# Minibinder variants against thiamine phosphate synthase

The target is thiamine phosphate synthase from Bacteroidales.

Target sequence: MLKIAITPENIDEKNEAAMVCTLITNGWDRVHLRHPSASPADMRRLIEAIPPQMHTRLVIHDHFDLISRYRLGGLHLNRRCPVAPHGYSGGLSRSCHSIDEVMAGGTMDYVTLSPVFDSISKSGYMAAYSHEELLRLSGAPTKVIALGGVNPERIDFLKRYNFTGFAMLGALPWGENVGRMTDFISRLNKEL

Starting binder sequence: VTVEPGRRYSDAEVRRIFRGLLAEVRAEAGDEPDVVFLGLVRRSGAIPEDVARRLYPLFREEFQ

Folding the sequences together gives this model.
Amino acid sequence: MLKIAITPENIDEKNEAAMVCTLITNGWDRVHLRHPSASPADMRRLIEAIPPQMHTRLVIHDHFDLISRYRLGGLHLNRRCPVAPHGYSGGLSRSCHSIDEVMAGGTMDYVTLSPVFDSISKSGYMAAYSHEELLRLSGAPTKVIALGGVNPERIDFLKRYNFTGFAMLGALPWGENVGRMTDFISRLNKEL
Amino acid sequence: VTVEPGRRYSDAEVRRIFRGLLAEVRAEAGDEPDVVFLGLVRRSGAIPEDVARRLYPLFREEFQ
């Protein structure tokens, strides 16, 4: 399964670059730098704090003109930024919020389907979509990434359906340190 | 630390490369673990990719 990380809304100026590097050096496929309130200058400082050989693993959700400055891994289309710059030919992904949206897509490297897990169920595997709805993903025209409430205990549920991968935000120890992120990745790898 | 492209390195040689990098980073940046880790990854960018990927487990082991 593809392993995708998504950053918290606010940039952690001190630690985020180290957390990104921890994920990528431990075999995560992409890190989505999602900071909707960040200025272009904030984003440039963050990207420049990340070693350049890692930049092709980074996906941005905002400030798409940064592709002219950095060799980024892709753009993620969303409601704030629904269109890639003219002439863009790099990596491309998009947010989907229903099975119908997933089934309609066609030109993306992957799409996210969110939320897969109900945010009101903190103790169980309460999926936001029925079994019958998730079975429809077998016909998906693109790679489908599960997003929303994904954690290590829920990976086995995702394996029942046509998910190419998952994306994690809240389950990741973003605000901690390299050691805690490494420990989390080691525990997660036992479920894969 | 100097790593020749295309040369085959034993596991012992890779560990010596790691120790050399670690000493260089600590001399420049001090001993704060996350700062040292980020410095190691940045310096690995100048190393051939096949060797750099063998260094990453050693970086991880140092901070566990």
């Amino acid at each position: 399964m593809l392993k995708i990380a998504i950053t918290p809304e606010n940039i952690d100026e001190k630690n985020e670059a180290a957390m990104v590097c921890t994920l990528i050096t431990n075999g995560w496929d992409r890190v989505h730098l999602r900071h909707p309130s960040a200025s272009p200058a904030d984003m440039r400082r963050l990207i420049e704090a990340i070693p350049p050989q890692m930049h092709t693993r980074l996906v941005i959700h905002d400030h798409f003109d940064l592709i002219s400055r950095y060799r980024l891994g892709g753009l993620h289309l969303n409601r704030r930024c629904p269109v890639a710059p003219h002439g863009y030919s790099g990596g491309l992904s998009r947010s989907c919020h229903s099975i119908d949206e997933v089934m309609a897509g066609g030109t993306m490297d992957y799409v996210t389907l969110s939320p897969v897990f109900d945010s009101i169920s903190k103790s169980g595997y309460m999926a936001a979509y029925s079994h019958e709805e998730l079975l429809r993903l077998s016909g998906a025209p693109t790679k489908v990434i599960a997003l929303g409430g994904v954690n290590p205990e829920r990976i086995d549920f995702l394996k029942r359906y046509n998910f190419t991968g998952f994306a994690m935000l809240g389950a990741l120890p973003w605000g901690e340190n390299v050691g805690r992120m490494t420990d989390f990745i080691s525990r997660l790898n036992k479920e894969l | 630390v100097t790593v020749e492209p295309g040369r085959r390195y034993s596991d012992a040689e890779v560990r010596r490369i790691f120790r050399g990098l670690l000493a260089e980073v600590r001399a420049e940046a001090g001993d704060e673990p996350d700062v040292v880790f980020l410095g190691l990854v940045r310096r690995s960018g100048a190393i051939p990719e096949d060797v750099a990927r063998r260094l990453y487990p050693l970086f991880r082991e140092e901070f566990q």

Every structure and change in binding reported here is a computed prediction, not a measurement.

## Variant 1: P5R

Is the P5R variant predicted to strengthen or weaken binding to the target?

Prediction: It is expected to weaken binding greatly. Binder Pro5 lies in a loop with no lasting target contact, yet arginine there leaves no reliable bound arrangement. The contacts do not explain this, though proline's rigidity may support the binder's fold. The starting design remains the baseline.

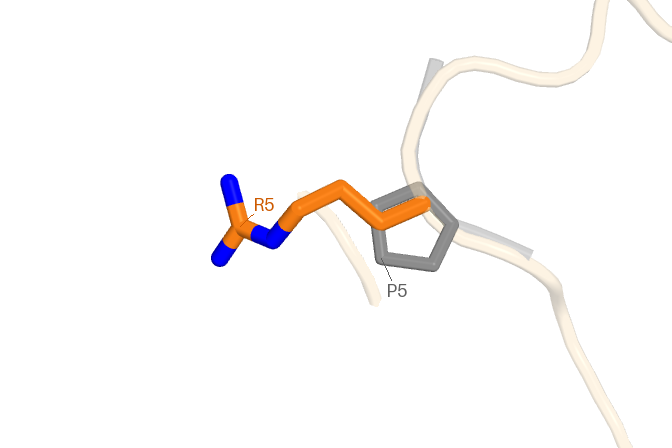
P5R laid onto the baseline pose, with the old side chain gray and the new one orange; target residues, blue in close-ups, are too distant to appear. Throughout, dashed lines are the polar contacts of just the one model drawn; the text follows the consensus of the predictions, so the two can differ.

## Variant 2: D34L

Hypothetically, would D34L make this binder worse or better at binding the target?

Prediction: Far worse, as modelled. Binder Asp34, in helix 2, rests against target Asn177 and Val178 and hydrogen-bonds to the Val178 backbone. With leucine, the binder cannot be placed with confidence, plausibly because a hydrocarbon side chain cannot make that bond. Asp34 stays.

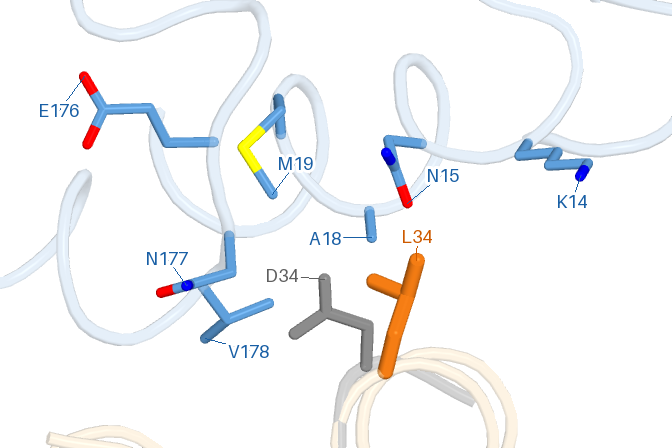
D34L laid onto the baseline pose, near target Asn15, Ala18, Asn177 and Val178.

## Variant 3: Y56R

What does Y56R do to complex formation with the target?

Prediction: Complex formation is predicted to be strongly disfavoured. Binder Tyr56, in helix 3, lies against target Thr25, whereas the arginine variant finds no convincing docking. A flat ring probably covers threonine's methyl group better than a flexible, charged chain does. The baseline is unchanged.

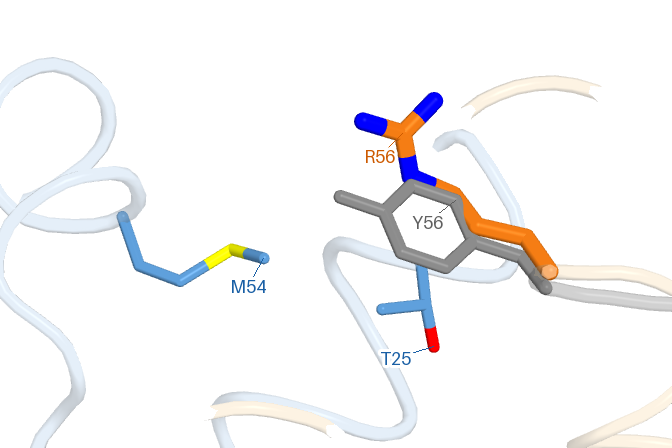
Y56R laid onto the baseline pose, beside target Thr25 and Met54.

## Variant 4: F63Y

True or false: the F63Y variant is predicted to bind less tightly than the baseline?

Prediction: True, and by a wide computed margin. Binder Phe63, in helix 3, only grazes target Val178 and Gly179, yet tyrosine makes the whole pose uncertain. Such light contact explains little; the added hydroxyl may be poorly tolerated in nonpolar surroundings. Phe63 is retained.

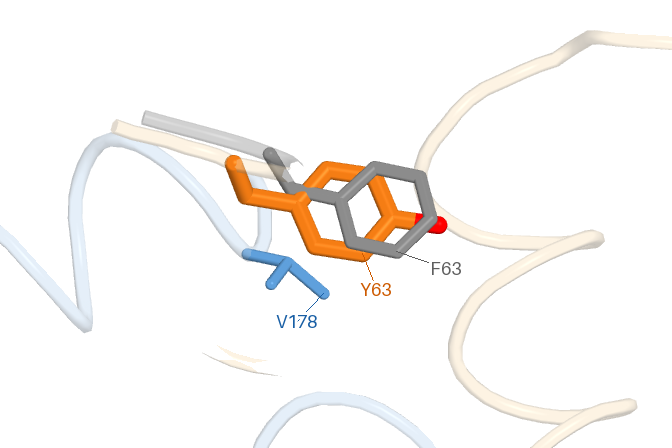
F63Y beside target Val178.

## Variant 5: Q64R

What is the verdict on Q64R: tighter, looser or the same binding?

Prediction: Tighter in the model. Gln64, the binder's last residue, leans on target Thr182. Arginine keeps that contact and adds a salt bridge to target Asp183 and a hydrogen bond to Ser186. Its reach and positive charge appear to suit this acidic spot, even though binder Arg53 now lies near the like-charged target Arg57. Q64R joins the baseline.

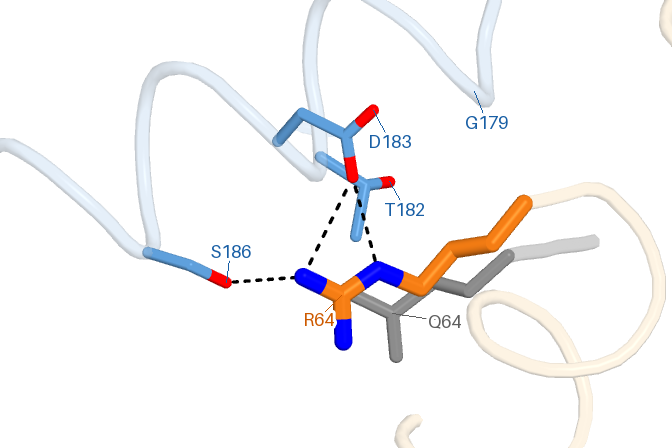
Q64R with target Gly179, Thr182, Asp183 and Ser186.

## Variant 6: D34L on the Q64R baseline

With Arg64 in place, is D34L predicted to strengthen or weaken binding?

Prediction: Expected binding is again much weaker. Leucine cannot reproduce the hydrogen bond from binder Asp34 to the target Val178 backbone, and no dependable pose emerges. The gain at the binder's tail does not seem to compensate, and the mutation is dropped.

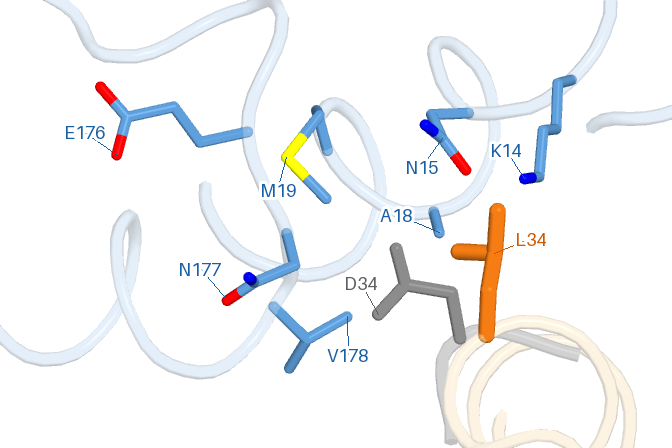
D34L laid onto the Q64R baseline pose, near target Asn15, Glu176, Asn177 and Val178.

## Variant 7: V41M

Would V41M make the design worse or better at binding?

Prediction: Much worse, by computation. Binder Val41, in helix 2, nestles against target Cys21 and Pro51, while its backbone hydrogen-bonds to Gln53. Methionine leaves the binder's placement unresolved, suggesting that the space fits a compact side chain and a longer one pushes the surfaces apart. Val41 stays.

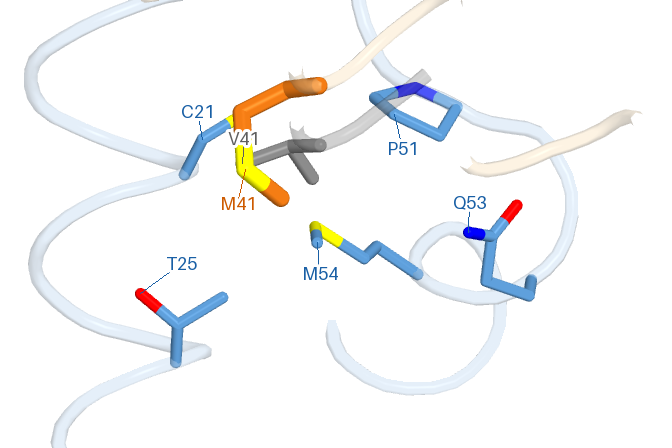
V41M among target Cys21, Thr25, Pro51, Gln53 and Met54.

## Variant 8: D34E

How does D34E affect complex formation?

Prediction: The complex is predicted to be heavily disfavoured. The binder adopts a different pose, in which Glu34 has no consistent contact to replace those of Asp34 with target Asn177 and Val178. Since the charge is unchanged, the extra methylene is the likely problem. The baseline stands.

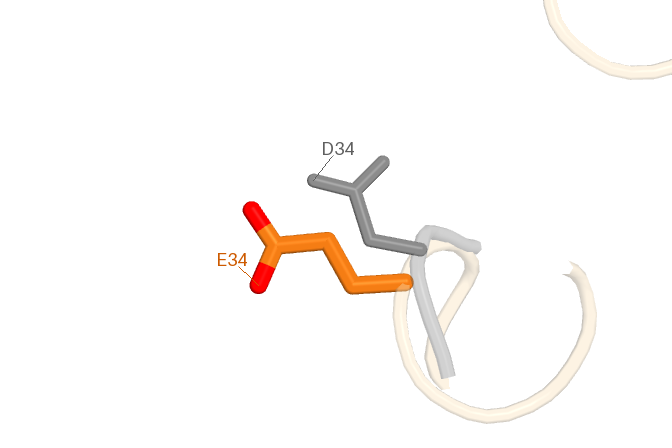
D34E with the old binder laid onto the new pose, and no target residue near enough to draw.

## Variant 9: D34N

True or false: D34N is expected to loosen binding relative to the baseline?

Prediction: False; predicted binding is tighter. Binder Asn34 keeps aspartate's contact with target Asn177 and its bond to the Val178 backbone. It also meets target Ala18 and hydrogen-bonds to Asn15 and the Glu176 backbone, while binder Phe63 settles against Val178. Asparagine matches aspartate in size but can donate as well as accept hydrogen bonds, which probably explains the gain. D34N is carried forward.

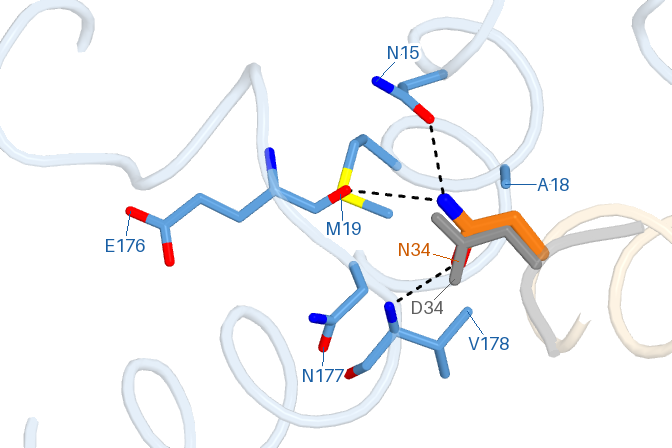
D34N with target Asn15, Ala18, Glu176, Asn177 and Val178.

## Variant 10: R42I

Does R42I give tighter, looser or the same binding?

Prediction: Far looser, as computed. Binder Arg42, in helix 2, touches target Pro51 and hydrogen-bonds to the backbone of Glu48 and Ala49. Isoleucine keeps only the Pro51 contact, presumably because it is short and has no side-chain donor. Elsewhere, binder Asn34 loses its bond to target Glu176, and binder Phe63 loses its packing against Val178. The mutation is not kept.

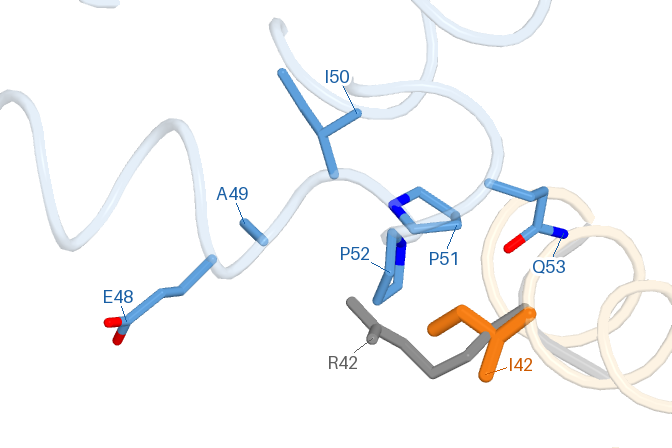
R42I beside the target stretch from Glu48 to Gln53.

## Variant 11: F37L

Is F37L predicted to strengthen or weaken binding?

Prediction: It is predicted to weaken binding sharply. Binder Phe37, in helix 2, spans target Cys21, Thr22 and Val178, bridging parts of the target far apart in sequence. The leucine variant has no trustworthy pose, which suggests that the ring's breadth matters beyond simple hydrophobicity. Phe37 remains.

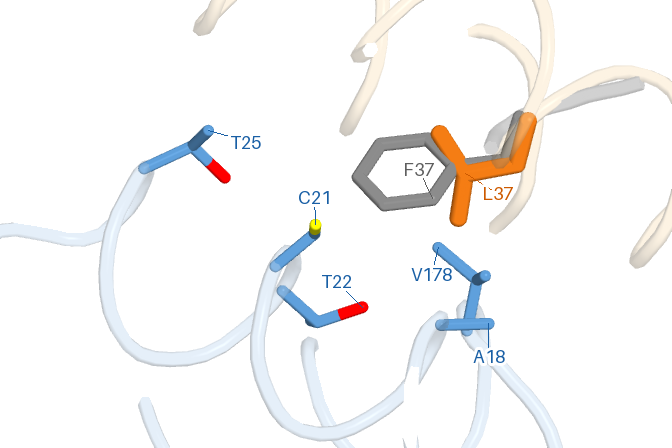
F37L laid onto the baseline pose, among target Ala18, Cys21, Thr22, Thr25 and Val178.

## Variant 12: R42W

Hypothetically, is the binder worse or better at binding with R42W?

Prediction: Better, in the model. Binder Trp42 gives up arginine's bond to target Glu48 but keeps the one to the Ala49 backbone, and its packing spreads from Pro51 to include Ala49, Ile50 and Pro52. The indole offers an NH donor and a broad face suited to proline rings, a likely advantage over isoleucine, which has neither. R42W enters the baseline.

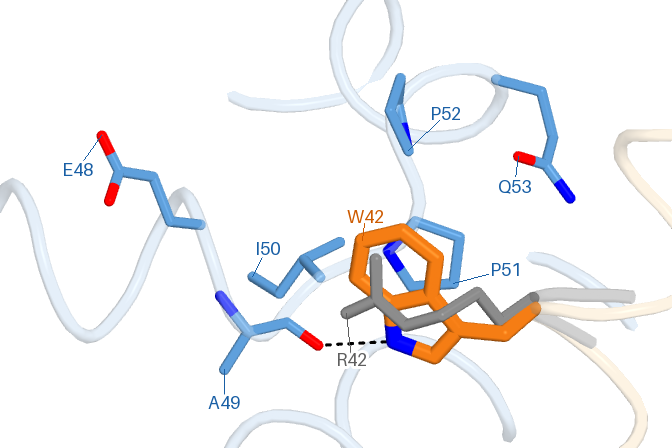
R42W with target Glu48, Ala49, Ile50, Pro51 and Pro52.

## Variant 13: R60S

What is the outcome of R60S for complex formation?

Prediction: Complex formation is predicted to be favoured. Binder Arg60, in helix 3, lies along target Asn26 and hydrogen-bonds to it and to the Thr25 backbone. Serine keeps only the bond to Asn26, but binder Val41 now reaches target Thr25. Removing a bulky side chain may let the binder seat more closely, despite binder Arg53 again approaching the positive target Arg57. R60S is adopted.

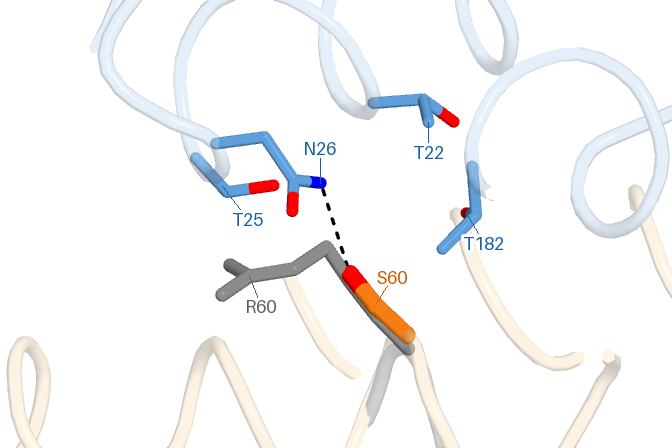
R60S with target Thr22, Thr25, Asn26 and Thr182.

## Variant 14: S60G

True or false: the S60G variant is modelled as binding less tightly than the baseline?

Prediction: False; computed binding is roughly equal. Glycine loses the hydrogen bond from binder Ser60 to target Asn26 and merely brushes Thr182. That bond therefore seems to contribute little, consistent with small size being serine's advantage over arginine. The baseline keeps Ser60.

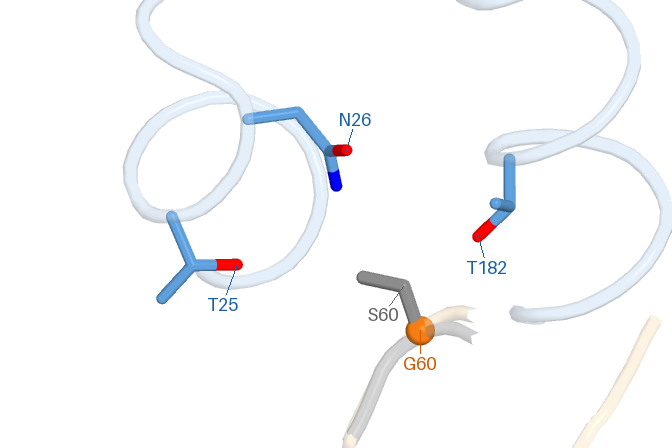
S60G with target Thr25, Asn26 and Thr182.

## Variant 15: L38I

What is the verdict on L38I: tighter, looser or unchanged binding?

Prediction: About the same, as modelled. Binder Leu38, in helix 2, sits against target Ala17, Ala18 and Pro51. Isoleucine keeps these contacts and adds Cys21, while binder Val41 loses touch with target Thr25. The equally sized side chains appear to fill this nonpolar patch comparably. Leu38 stays.

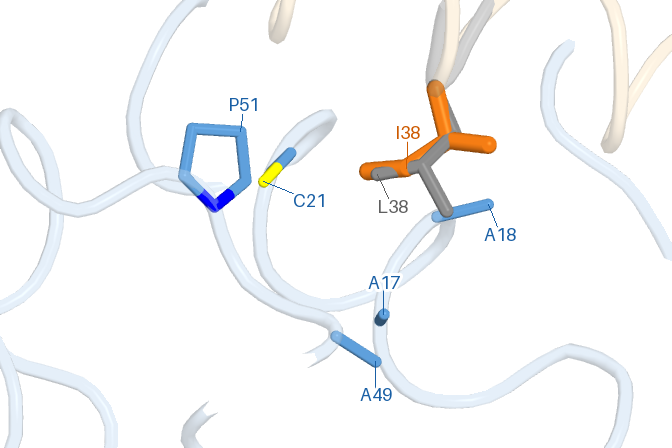
L38I among target Ala17, Ala18, Cys21, Ala49 and Pro51.

## Variant 16: L38A

Is L38A expected to strengthen or weaken binding?

Prediction: Modelled binding weakens greatly. Alanine at binder position 38 reaches only target Ala18, losing leucine's contacts with Ala17 and Pro51. Taken with L38I, this suggests that the position needs nonpolar volume more than a particular branching pattern. The baseline is unchanged.

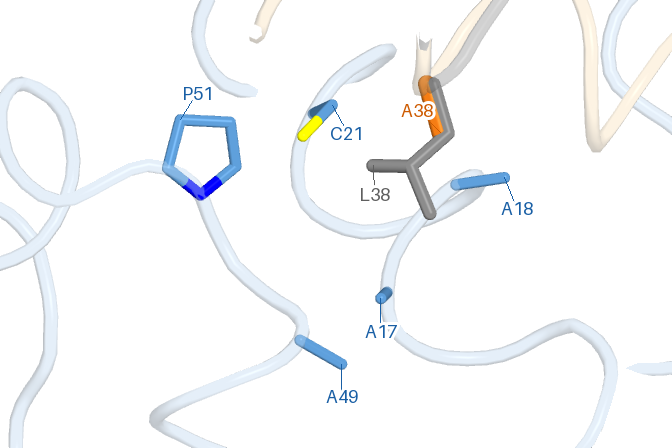
L38A with target Ala17, Ala18, Cys21, Ala49 and Pro51.

## D34N+R42W+R60S+Q64R

The best design overall is D34N+R42W+R60S+Q64R, which has a confidently modelled interface and is predicted to bind far better than the start.

Final binder sequence: VTVEPGRRYSDAEVRRIFRGLLAEVRAEAGDEPNVVFLGLVWRSGAIPEDVARRLYPLFSEEFR

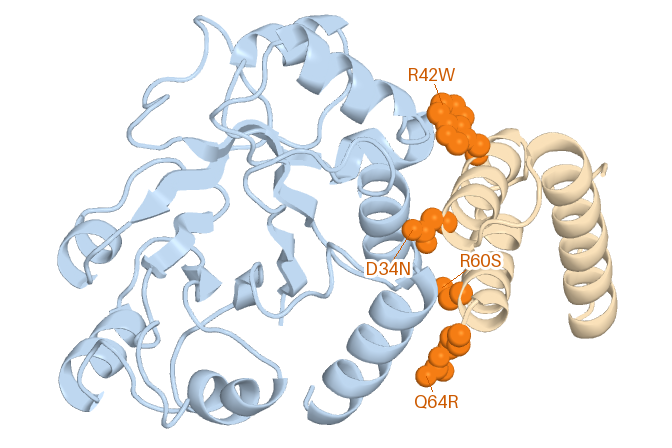
The final complex, with the target pale blue, the binder pale orange and the side chains that differ from the start as orange spheres.

## What this target wants from a binder

The predictions favour an interface carried mainly by binder helix 2. Its centre is nonpolar: an aromatic ring at 37 over target Cys21, Thr22 and Val178, leucine or isoleucine at 38, and compact valine at 41. On either side, the favoured residues combine packing with hydrogen bonds to the target backbone: asparagine at 34 beside Val178, and tryptophan at 42 along Ala49 to Pro52.

In binder helix 3 and the tail, the predictions favour tyrosine at 56 against target Thr25, a small residue at 60, phenylalanine at 63 against Val178, and arginine at 64 paired with Asp183.

They argue against a longer or nonpolar side chain at binder position 34, shrinking 37 or 38, lengthening 41, isoleucine at 42 and arginine at 56. They also disfavour P5R and F63Y, so a binder residue with little target contact is not necessarily free to change.